Substitutions in a minibinder against an archaeal HTH hxlR-type domain-containing protein

The starting design was an 82-residue minibinder that laid two helices against its target, an archaeal HTH hxlR-type domain-containing protein. All structures and changes in binding described here came from computational modelling of the interface, and none was measured.

Target sequence: MEVWEDLKNMRNCPIEVSLNYLGKKWTMQIIRDLFNGKKRFSEFLESNPQISTKMLSLRLKELQESGLIKKTVISTTPVKIKYSLTQKGKALNRILFRLAEFSLNNYPNDVYYKAPKSIESDMLNLKDFFEANNF

Starting design: MSSEELKELKELVKELKEDVADIHDGIMYYALLLEEAAGKDGKEVKKRAKQLEESGFDFMAAAMKAIKAIREAIEAAEEELQ

Folding the sequences together gives this model.
């Protein structure tokens, strides 16, 4: 029996709704970079060297249209454009932590060059970072 | 090449990265302004705005490739000083 049969007031699966916004390639990597303080187009491109400039522009436009990021022209002499998380976008902090938690617990050999001294310490540091109120 | 000259080159690469980012943002901004100014009757102007946007993508891709090559050359020169 599917758990969703008890939720008849839902027109859409909430997981599917989230994946429509977050499930395209590069979307979560761009959001990760925003949490890490990246804000300019070139910084996202540098952090993700396999993304094309056209694809990055498309993903940023989609994120803006979905209300997860905002684009600000902070200067016109010279022109400087900054991307930042909206309040809705900042709510993704716990999702990013849970993605990191999943991979640290289940695929540590894919994460680490060498066996770590303490996965639990690294996980606590990541939790503190993503659950901080400084975004 | 001296250690101080390497330090100056690293700073110039950092400045180059900022200039590249500013040029790209300028191209994208002016492409947007052209598209907005075109209105419903500006089919040719909208086509040119799209072409300008594509040129900005090409510029950034080429510029980042050049910056990577410069950074790698600096790293090689730095290793030879050691």
């Amino acid at each position: 029996m599917e758990v969703w049969e008890d939720l008849k007031n839902m027109r859409n699966c909430p997981i599917e709704v989230s994946l429509n916004y977050l499930g395209k390639k590069w979307t979560m990597q761009i959001i990760r970079d925003l949490f890490n303080g990246k804000k300019r187009f070139s910084e996202f491109l540098e952090s993700n060297p396999q993304i094309s400039t056209k694809m990055l522009s498309l993903r940023l436009k989609e994120l803006q249209e979905s209300g997860l990021i905002k684009k600000t022209v902070i200067s016109t002499t010279p022109v400087k454009i900054k991307y930042s998380l909206t309040q809705k976008g900042k709510a993704l902090n716990r999702i990013l932590f849970r993605l990191a938690e999943f991979s640290l617990n289940n695929y540590p050999n894919d994460v680490y060059y060498k066996a770590p001294k303490s996965i639990e310490s690294d996980m606590l540091n990541l939790k503190d970072f993503f659950e901080a109120n400084n975004f | 090449m001296s250690s101080e000259e390497l330090k100056e080159l690293k700073e110039l690469v950092k400045e180059l990265k900022e200039d590249v980012a500013d040029i790209h943002d300028g191209i994208m901004y002016y492409a947007l302004l052209l598209e907005e100014a075109a209105g419903k009757d500006g089919k040719e102007v909208k086509k040119r705005a799209k072409q300008l946007e594509e040129s900005g993508f090409d510029f950034m891709a080429a510029a980042m490739k050049a910056i990577k090559a410069i950074r790698e050359a600096i790293e090689a020169a730095e290793e030879e000083l050691q």

Binder helix 1 formed salt bridges from E18 and D22 to target R40 and K80, from D25 to target R40, and from K17 to target E46. Its H24 rested on target F41, and its Y29 on target V73, T76 and V79. Helix 2 set F57, M60 and M64 against the target's helical surface, flanked by salt bridges from binder E54 to target K54 and from binder R71 to target E46. Each mutant was made from the best design so far, called the working design, and compared with it. Substitutions always refer to the binder.

1. D22N replaced an aspartate that paired with target R40 and K80 and touched P78. Predicted affinity rose, and the mutant became the working design. The asparagine hydrogen-bonded to R40 and still contacted P78 and K80. With binder E18 and D25 already engaging R40, a neutral amide may have eased the crowding of negative charge.

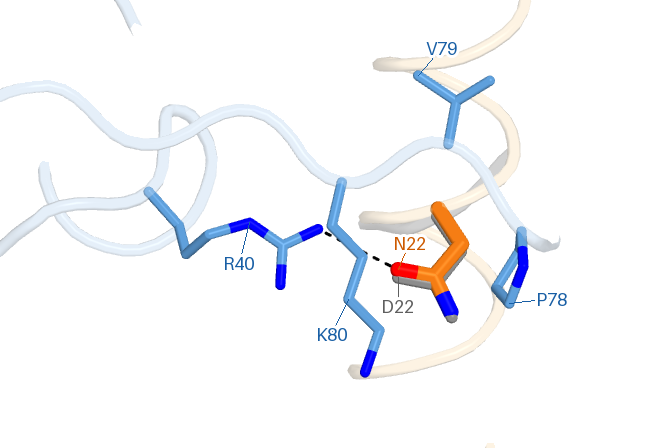
D22N near target R40, P78, V79 and K80, with the old side chain gray, the new one orange and target residues blue. In every panel, a dashed line is a polar contact in that particular model; the text counts only contacts that most of the models share.

2. K68F altered a helix 2 lysine with no steady target contact. Predicted affinity was essentially unchanged, and the substitution was not kept. The ring reached target E46 and P49, but this peripheral packing apparently added little.

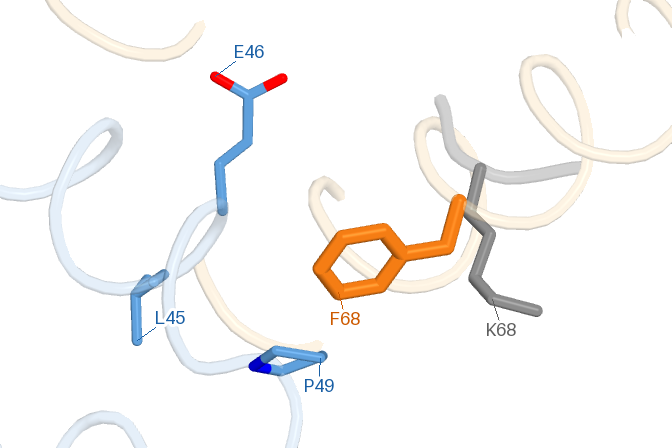
K68F beside target L45, E46 and P49.

3. K17E+D25S+F57E changed the lysine paired with target E46, the aspartate bound to target R40 and the I81 backbone, and the ring against target T53, K54 and S57. The calculation strongly disfavored this mutant. No reliable pose emerged, so the effects could not be separated, although E17 would be expected to repel target E46.

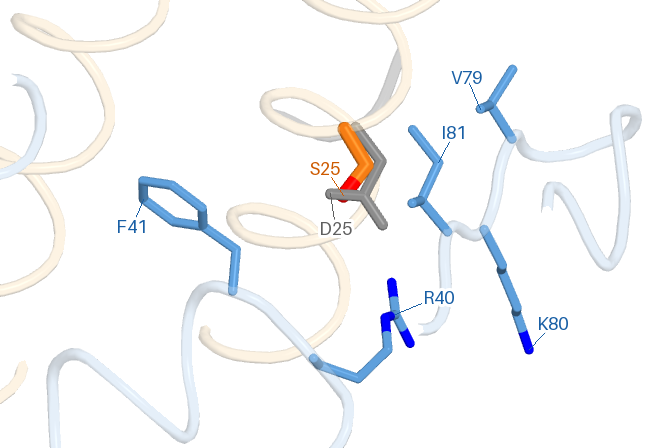
D25S, overlaid on the earlier design's pose, with target R40, F41, V79, K80 and I81.

4. A21S+H24F replaced an alanine that grazed target R40 and S42 and the histidine on target F41. The pair was favored by the calculation and carried forward. Binder S21 hydrogen-bonded to target S42, while F24 packed on F41. The added bond, a less polar ring against F41, or both could have been responsible.

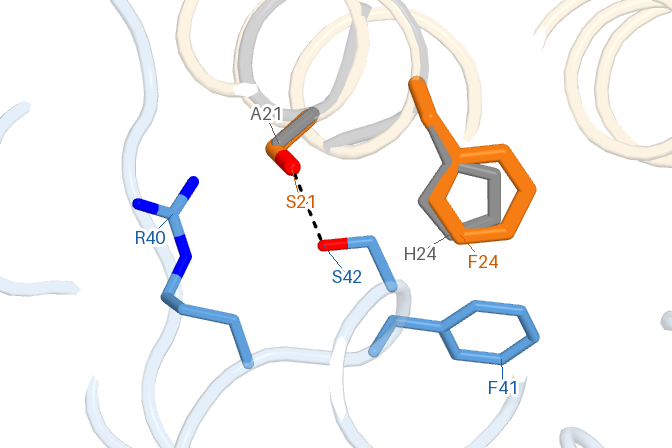
A21S and H24F with target R40, F41 and S42.

5. S21F+N22D+F57K changed the hydrogen-bond partners of target S42 and R40, along with the ring against target T53, K54 and S57. Predicted affinity fell sharply. The pose shifted, with F21 spread over target R40, S42, E43 and E46. D22 regained its salt bridges as binder E18 lost its own, and K57 held only target T53. Bulk at position 21 may have displaced the helix.

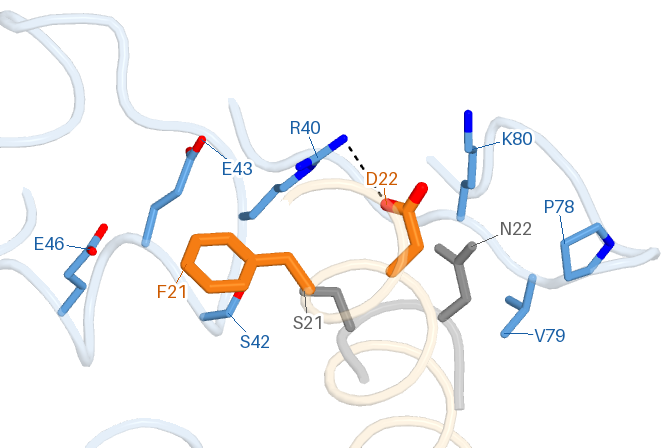
S21F and N22D among target R40, S42, E43, E46, P78, V79 and K80.

6. F57K+A61E replaced the same ring and an alanine that lightly touched target T53. The calculation disfavored the combination. Binder K57 lay against target K54 and S57, and E61 hydrogen-bonded to T53. The new bonds perhaps failed to offset a positive charge placed beside target K54.

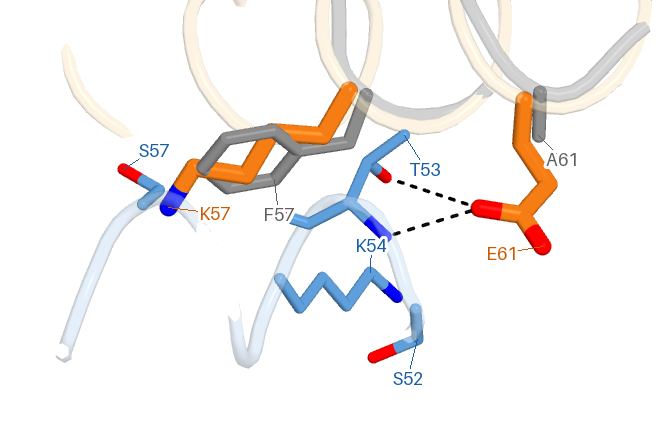
F57K and A61E with target S52, T53, K54 and S57.

7. F24N+E54W removed the ring on target F41 and the glutamate paired with target K54. A large fall in predicted affinity followed. N24 scarcely reached F41, the tryptophan packed on K54, and binder Y29 and Y30 lost contact with target T76 and V79, respectively. Both the lost ring and the lost charge pair plausibly contributed.

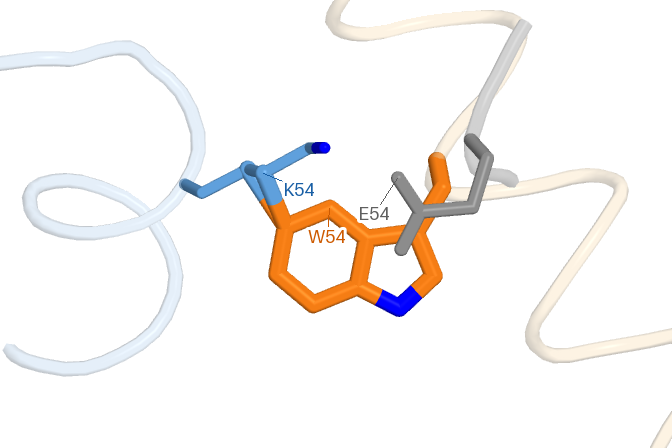
E54W next to target K54.

8. L32E+G42D+F57L changed a helix 1 leucine and a loop glycine, neither in steady contact with the target, and the ring against target T53, K54 and S57. Predicted affinity rose, and all three entered the working design. E32 formed a salt bridge with target K71, D42 stayed off the interface, and L57 preserved the ring's contacts, including the backbone hydrogen bond to T53. The new charge pair was a plausible source of the gain, but was never tested alone.

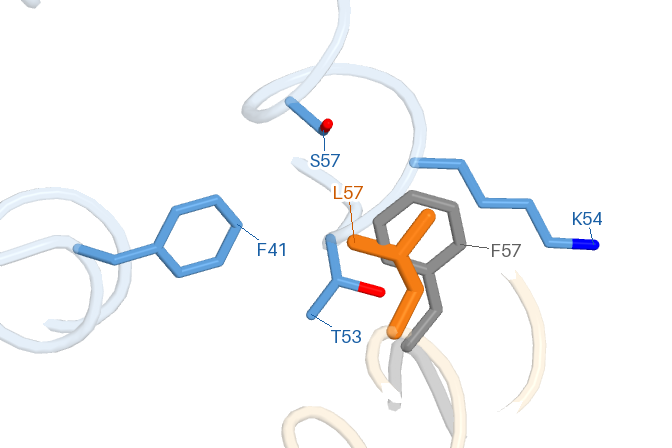
F57L with target F41, T53, K54 and S57.

9. F24Q put an amide in place of the ring on target F41. It was disfavored by the calculation. Glutamine still touched F41, but probably made a poorer partner for that nonpolar surface. Binder K50 also came near the like-charged target K61.

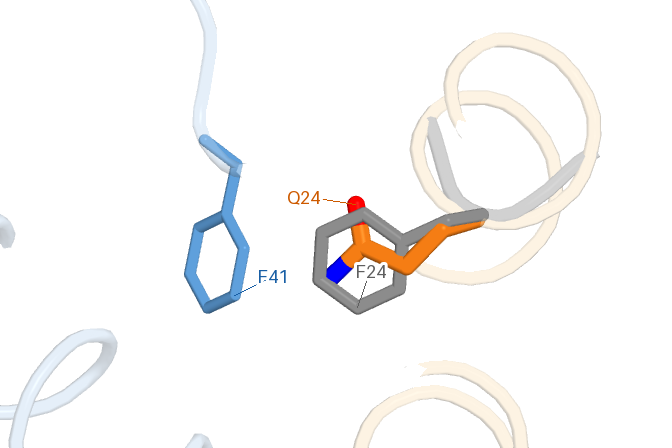
F24Q beside target F41.

10. F24A cut the same ring back to a methyl group. Predicted affinity fell. Alanine made no steady contact, and although binder L57 now touched target F41, this apparently did not replace the lost packing.

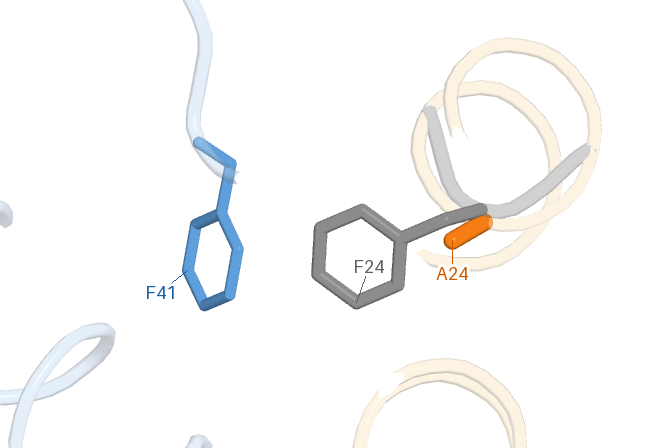
F24A beside target F41.

11. S21Q+N22F+D25Y enlarged the residues bonded to target S42, to R40, and to both R40 and the I81 backbone. The calculation weighed heavily against this mutant. Q21 kept a hydrogen bond to S42, but F22 touched only target P78, and Y25 bonded to the target F41 backbone instead. Losing the polar links from positions 22 and 25 to R40 was a likely cost.

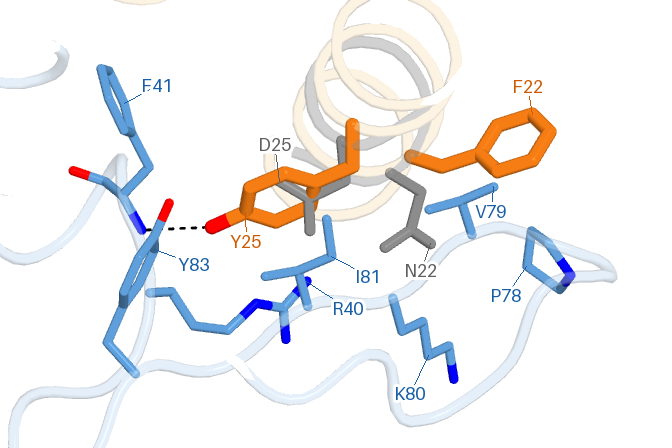
N22F and D25Y with target R40, F41, P78, V79, K80, I81 and Y83.

12. D25H+M64R replaced the aspartate bound to target R40 and I81 and a methionine lying on target S42 and E46. Predicted affinity dropped steeply. H25 packed on target V79 and I81 without the former polar bonds, and binder S21 and N22 lost their original hydrogen bonds. R64 bonded to the target backbone at L45, N48, P49 and I51, which seemingly could not make up for the disruption along helix 1.

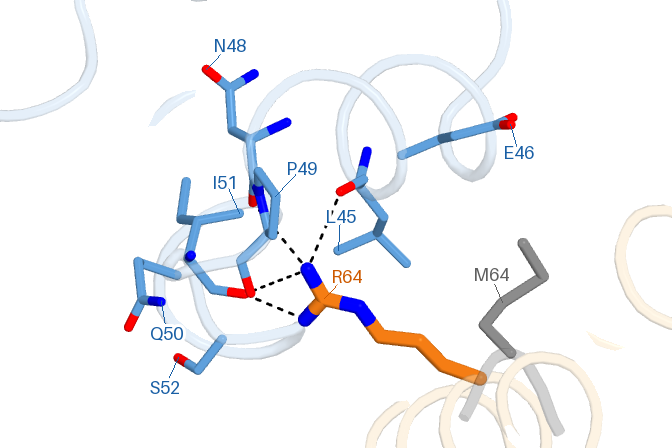
M64R with target L45, E46, N48, P49, Q50, I51 and S52.

13. Y29F+Y30H+R71M changed the tyrosine on target V73, T76 and V79, its neighbor on V79, and the arginine paired with target E46. The calculation was indifferent, and the working design stood. F29 kept V73 and V79, H30 only brushed V79, and M71 left the interface. The surrendered contacts thus appeared dispensable.

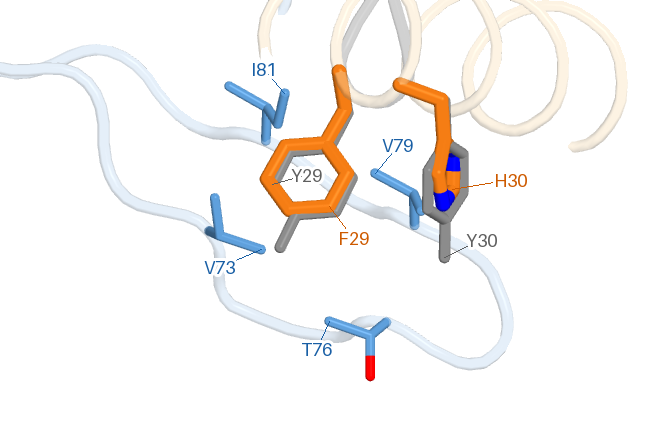
Y29F and Y30H with target V73, T76, V79 and I81.

14. K17Q+N22R+M64Y altered the lysine paired with target E46, the asparagine bonded to target R40, and the methionine on target S42 and E46. This set was disfavored by the calculation. Q17 lost the salt bridge and R22 touched only target P78, while Y64 packed on target L45 and E46. An arginine near target R40 and K80 may have added repulsion.

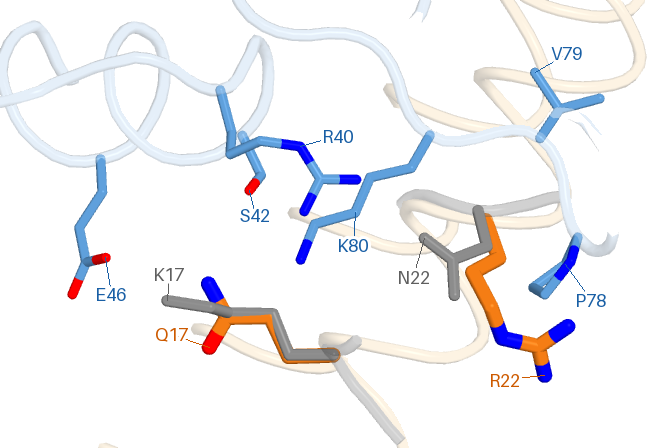
K17Q and N22R with target R40, S42, E46, P78, V79 and K80.

15. Y30R+E53I replaced the tyrosine on target V79 and a glutamate that just reached target S57. Predicted affinity fell markedly. R30 grazed target T76 and V79, and I53 made no steady contact. These small contact changes did not explain so large a fall, though both substitutions made the binder more positive opposite a lysine-rich surface.

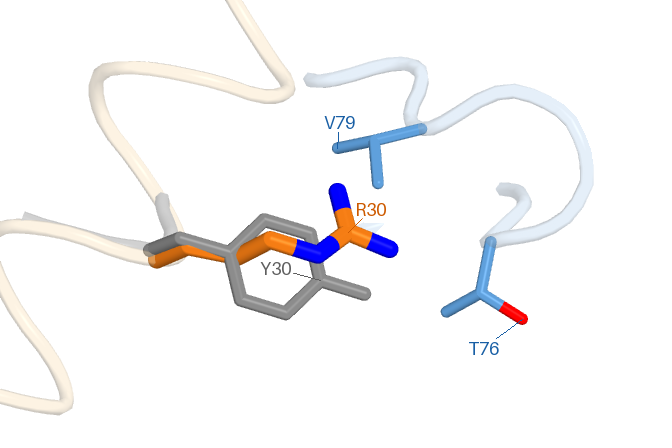
Y30R near target T76 and V79.

16. Y29F alone removed the hydroxyl from the ring on target V73, T76 and V79. Predicted affinity held level, and tyrosine was retained. Phenylalanine lost only T76, suggesting that the hydroxyl and this contact mattered little.

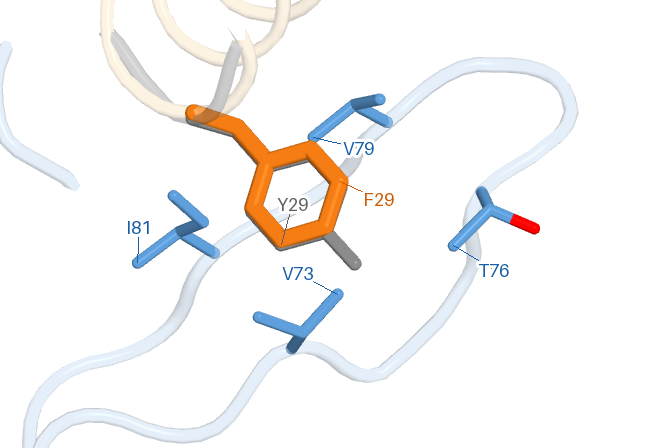
Y29F with target V73, T76, V79 and I81.

17. G26A+E32D+M60Q changed a glycine at the edge of target V79, the glutamate paired with target K71, and the methionine on target F41, L45 and T53. The result was a fall in predicted affinity. A26 packed on V79, and D32 and Q60 kept their predecessors' partners, so lost contacts were not the explanation. Burying a polar amide against F41 and L45 was one possible cost.

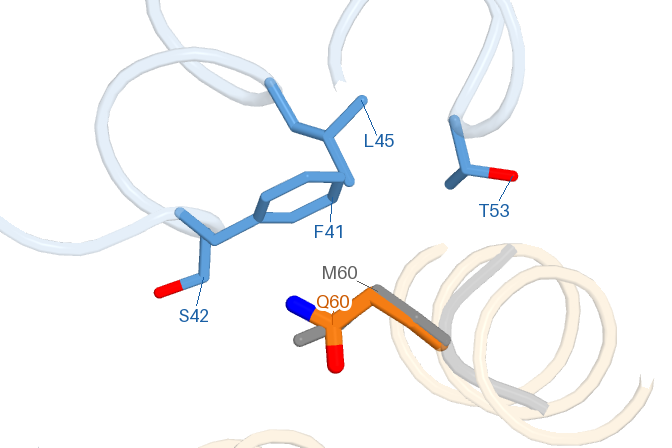
M60Q with target F41, S42, L45 and T53.

18. M60W enlarged that methionine on target F41, L45 and T53. It was strongly disfavored by the calculation. Tryptophan kept those partners and added target S42, but binder S21 and M64 lost their contacts with S42. The rigid ring was probably too bulky for the site.

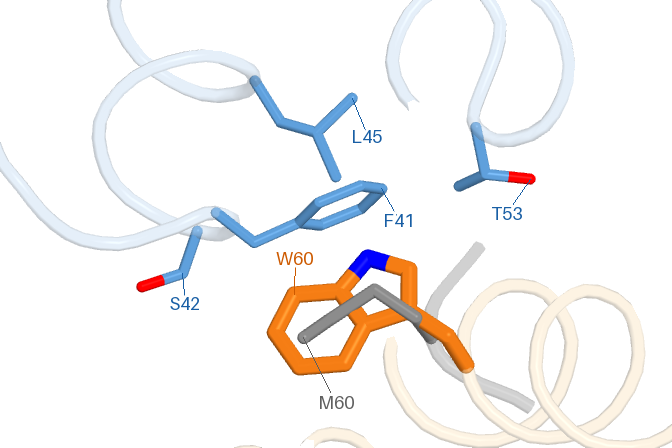
M60W with target F41, S42, L45 and T53.

19. F24Y added a hydroxyl to the ring on target F41. Predicted affinity fell. Tyrosine still packed on F41, but binder Y30 lost target V79 and binder L57 lost target S57. The hydroxyl, which found no bonding partner on the target, may have disturbed the fit.

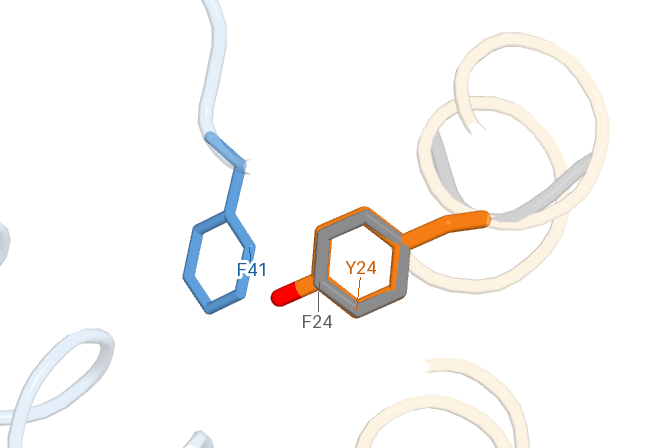
F24Y beside target F41.

The best design overall was mutant 8, which carried A21S+D22N+H24F+L32E+G42D+F57L. Its interface was modelled with confidence, and its predicted affinity was far above that of the starting design.

Final design: MSSEELKELKELVKELKEDVSNIFDGIMYYAELLEEAAGKDDKEVKKRAKQLEESGLDFMAAAMKAIKAIREAIEAAEEELQ

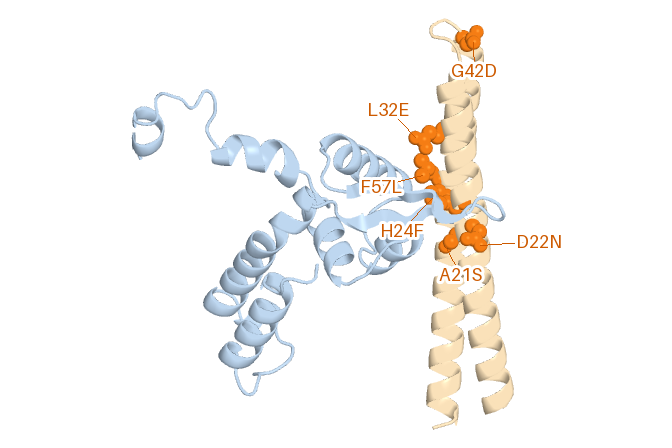
The final complex, with the target pale blue, the binder pale orange and side chains differing from the start as orange spheres.

Taken together, the predictions favored a fitted nonpolar core around target F41, L45 and T53. At binder position 24, phenylalanine outperformed alanine, glutamine and tyrosine. Position 60 was best served by flexible methionine rather than tryptophan or, less certainly, glutamine. Position 57 accepted leucine or phenylalanine, whereas every mutant with a charge there was disfavored.

Around this core, the predictions favored neutral asparagine at binder position 22, facing target R40. With support only from combined substitutions, they also favored small, polar S21 against target S42, D25 against target R40 and the I81 backbone, and glutamate at 32 against target K71. Binder E18 and K17 supplied further salt bridges, and either tyrosine or phenylalanine at 29 covered target V73 and V79. Extra packing at 68 brought no predicted gain. The changes to avoid were those that accompanied the falls in predicted affinity: bulk at 21, 22, 25 or 60, added polarity at 24, and added positive charge facing the target's basic residues.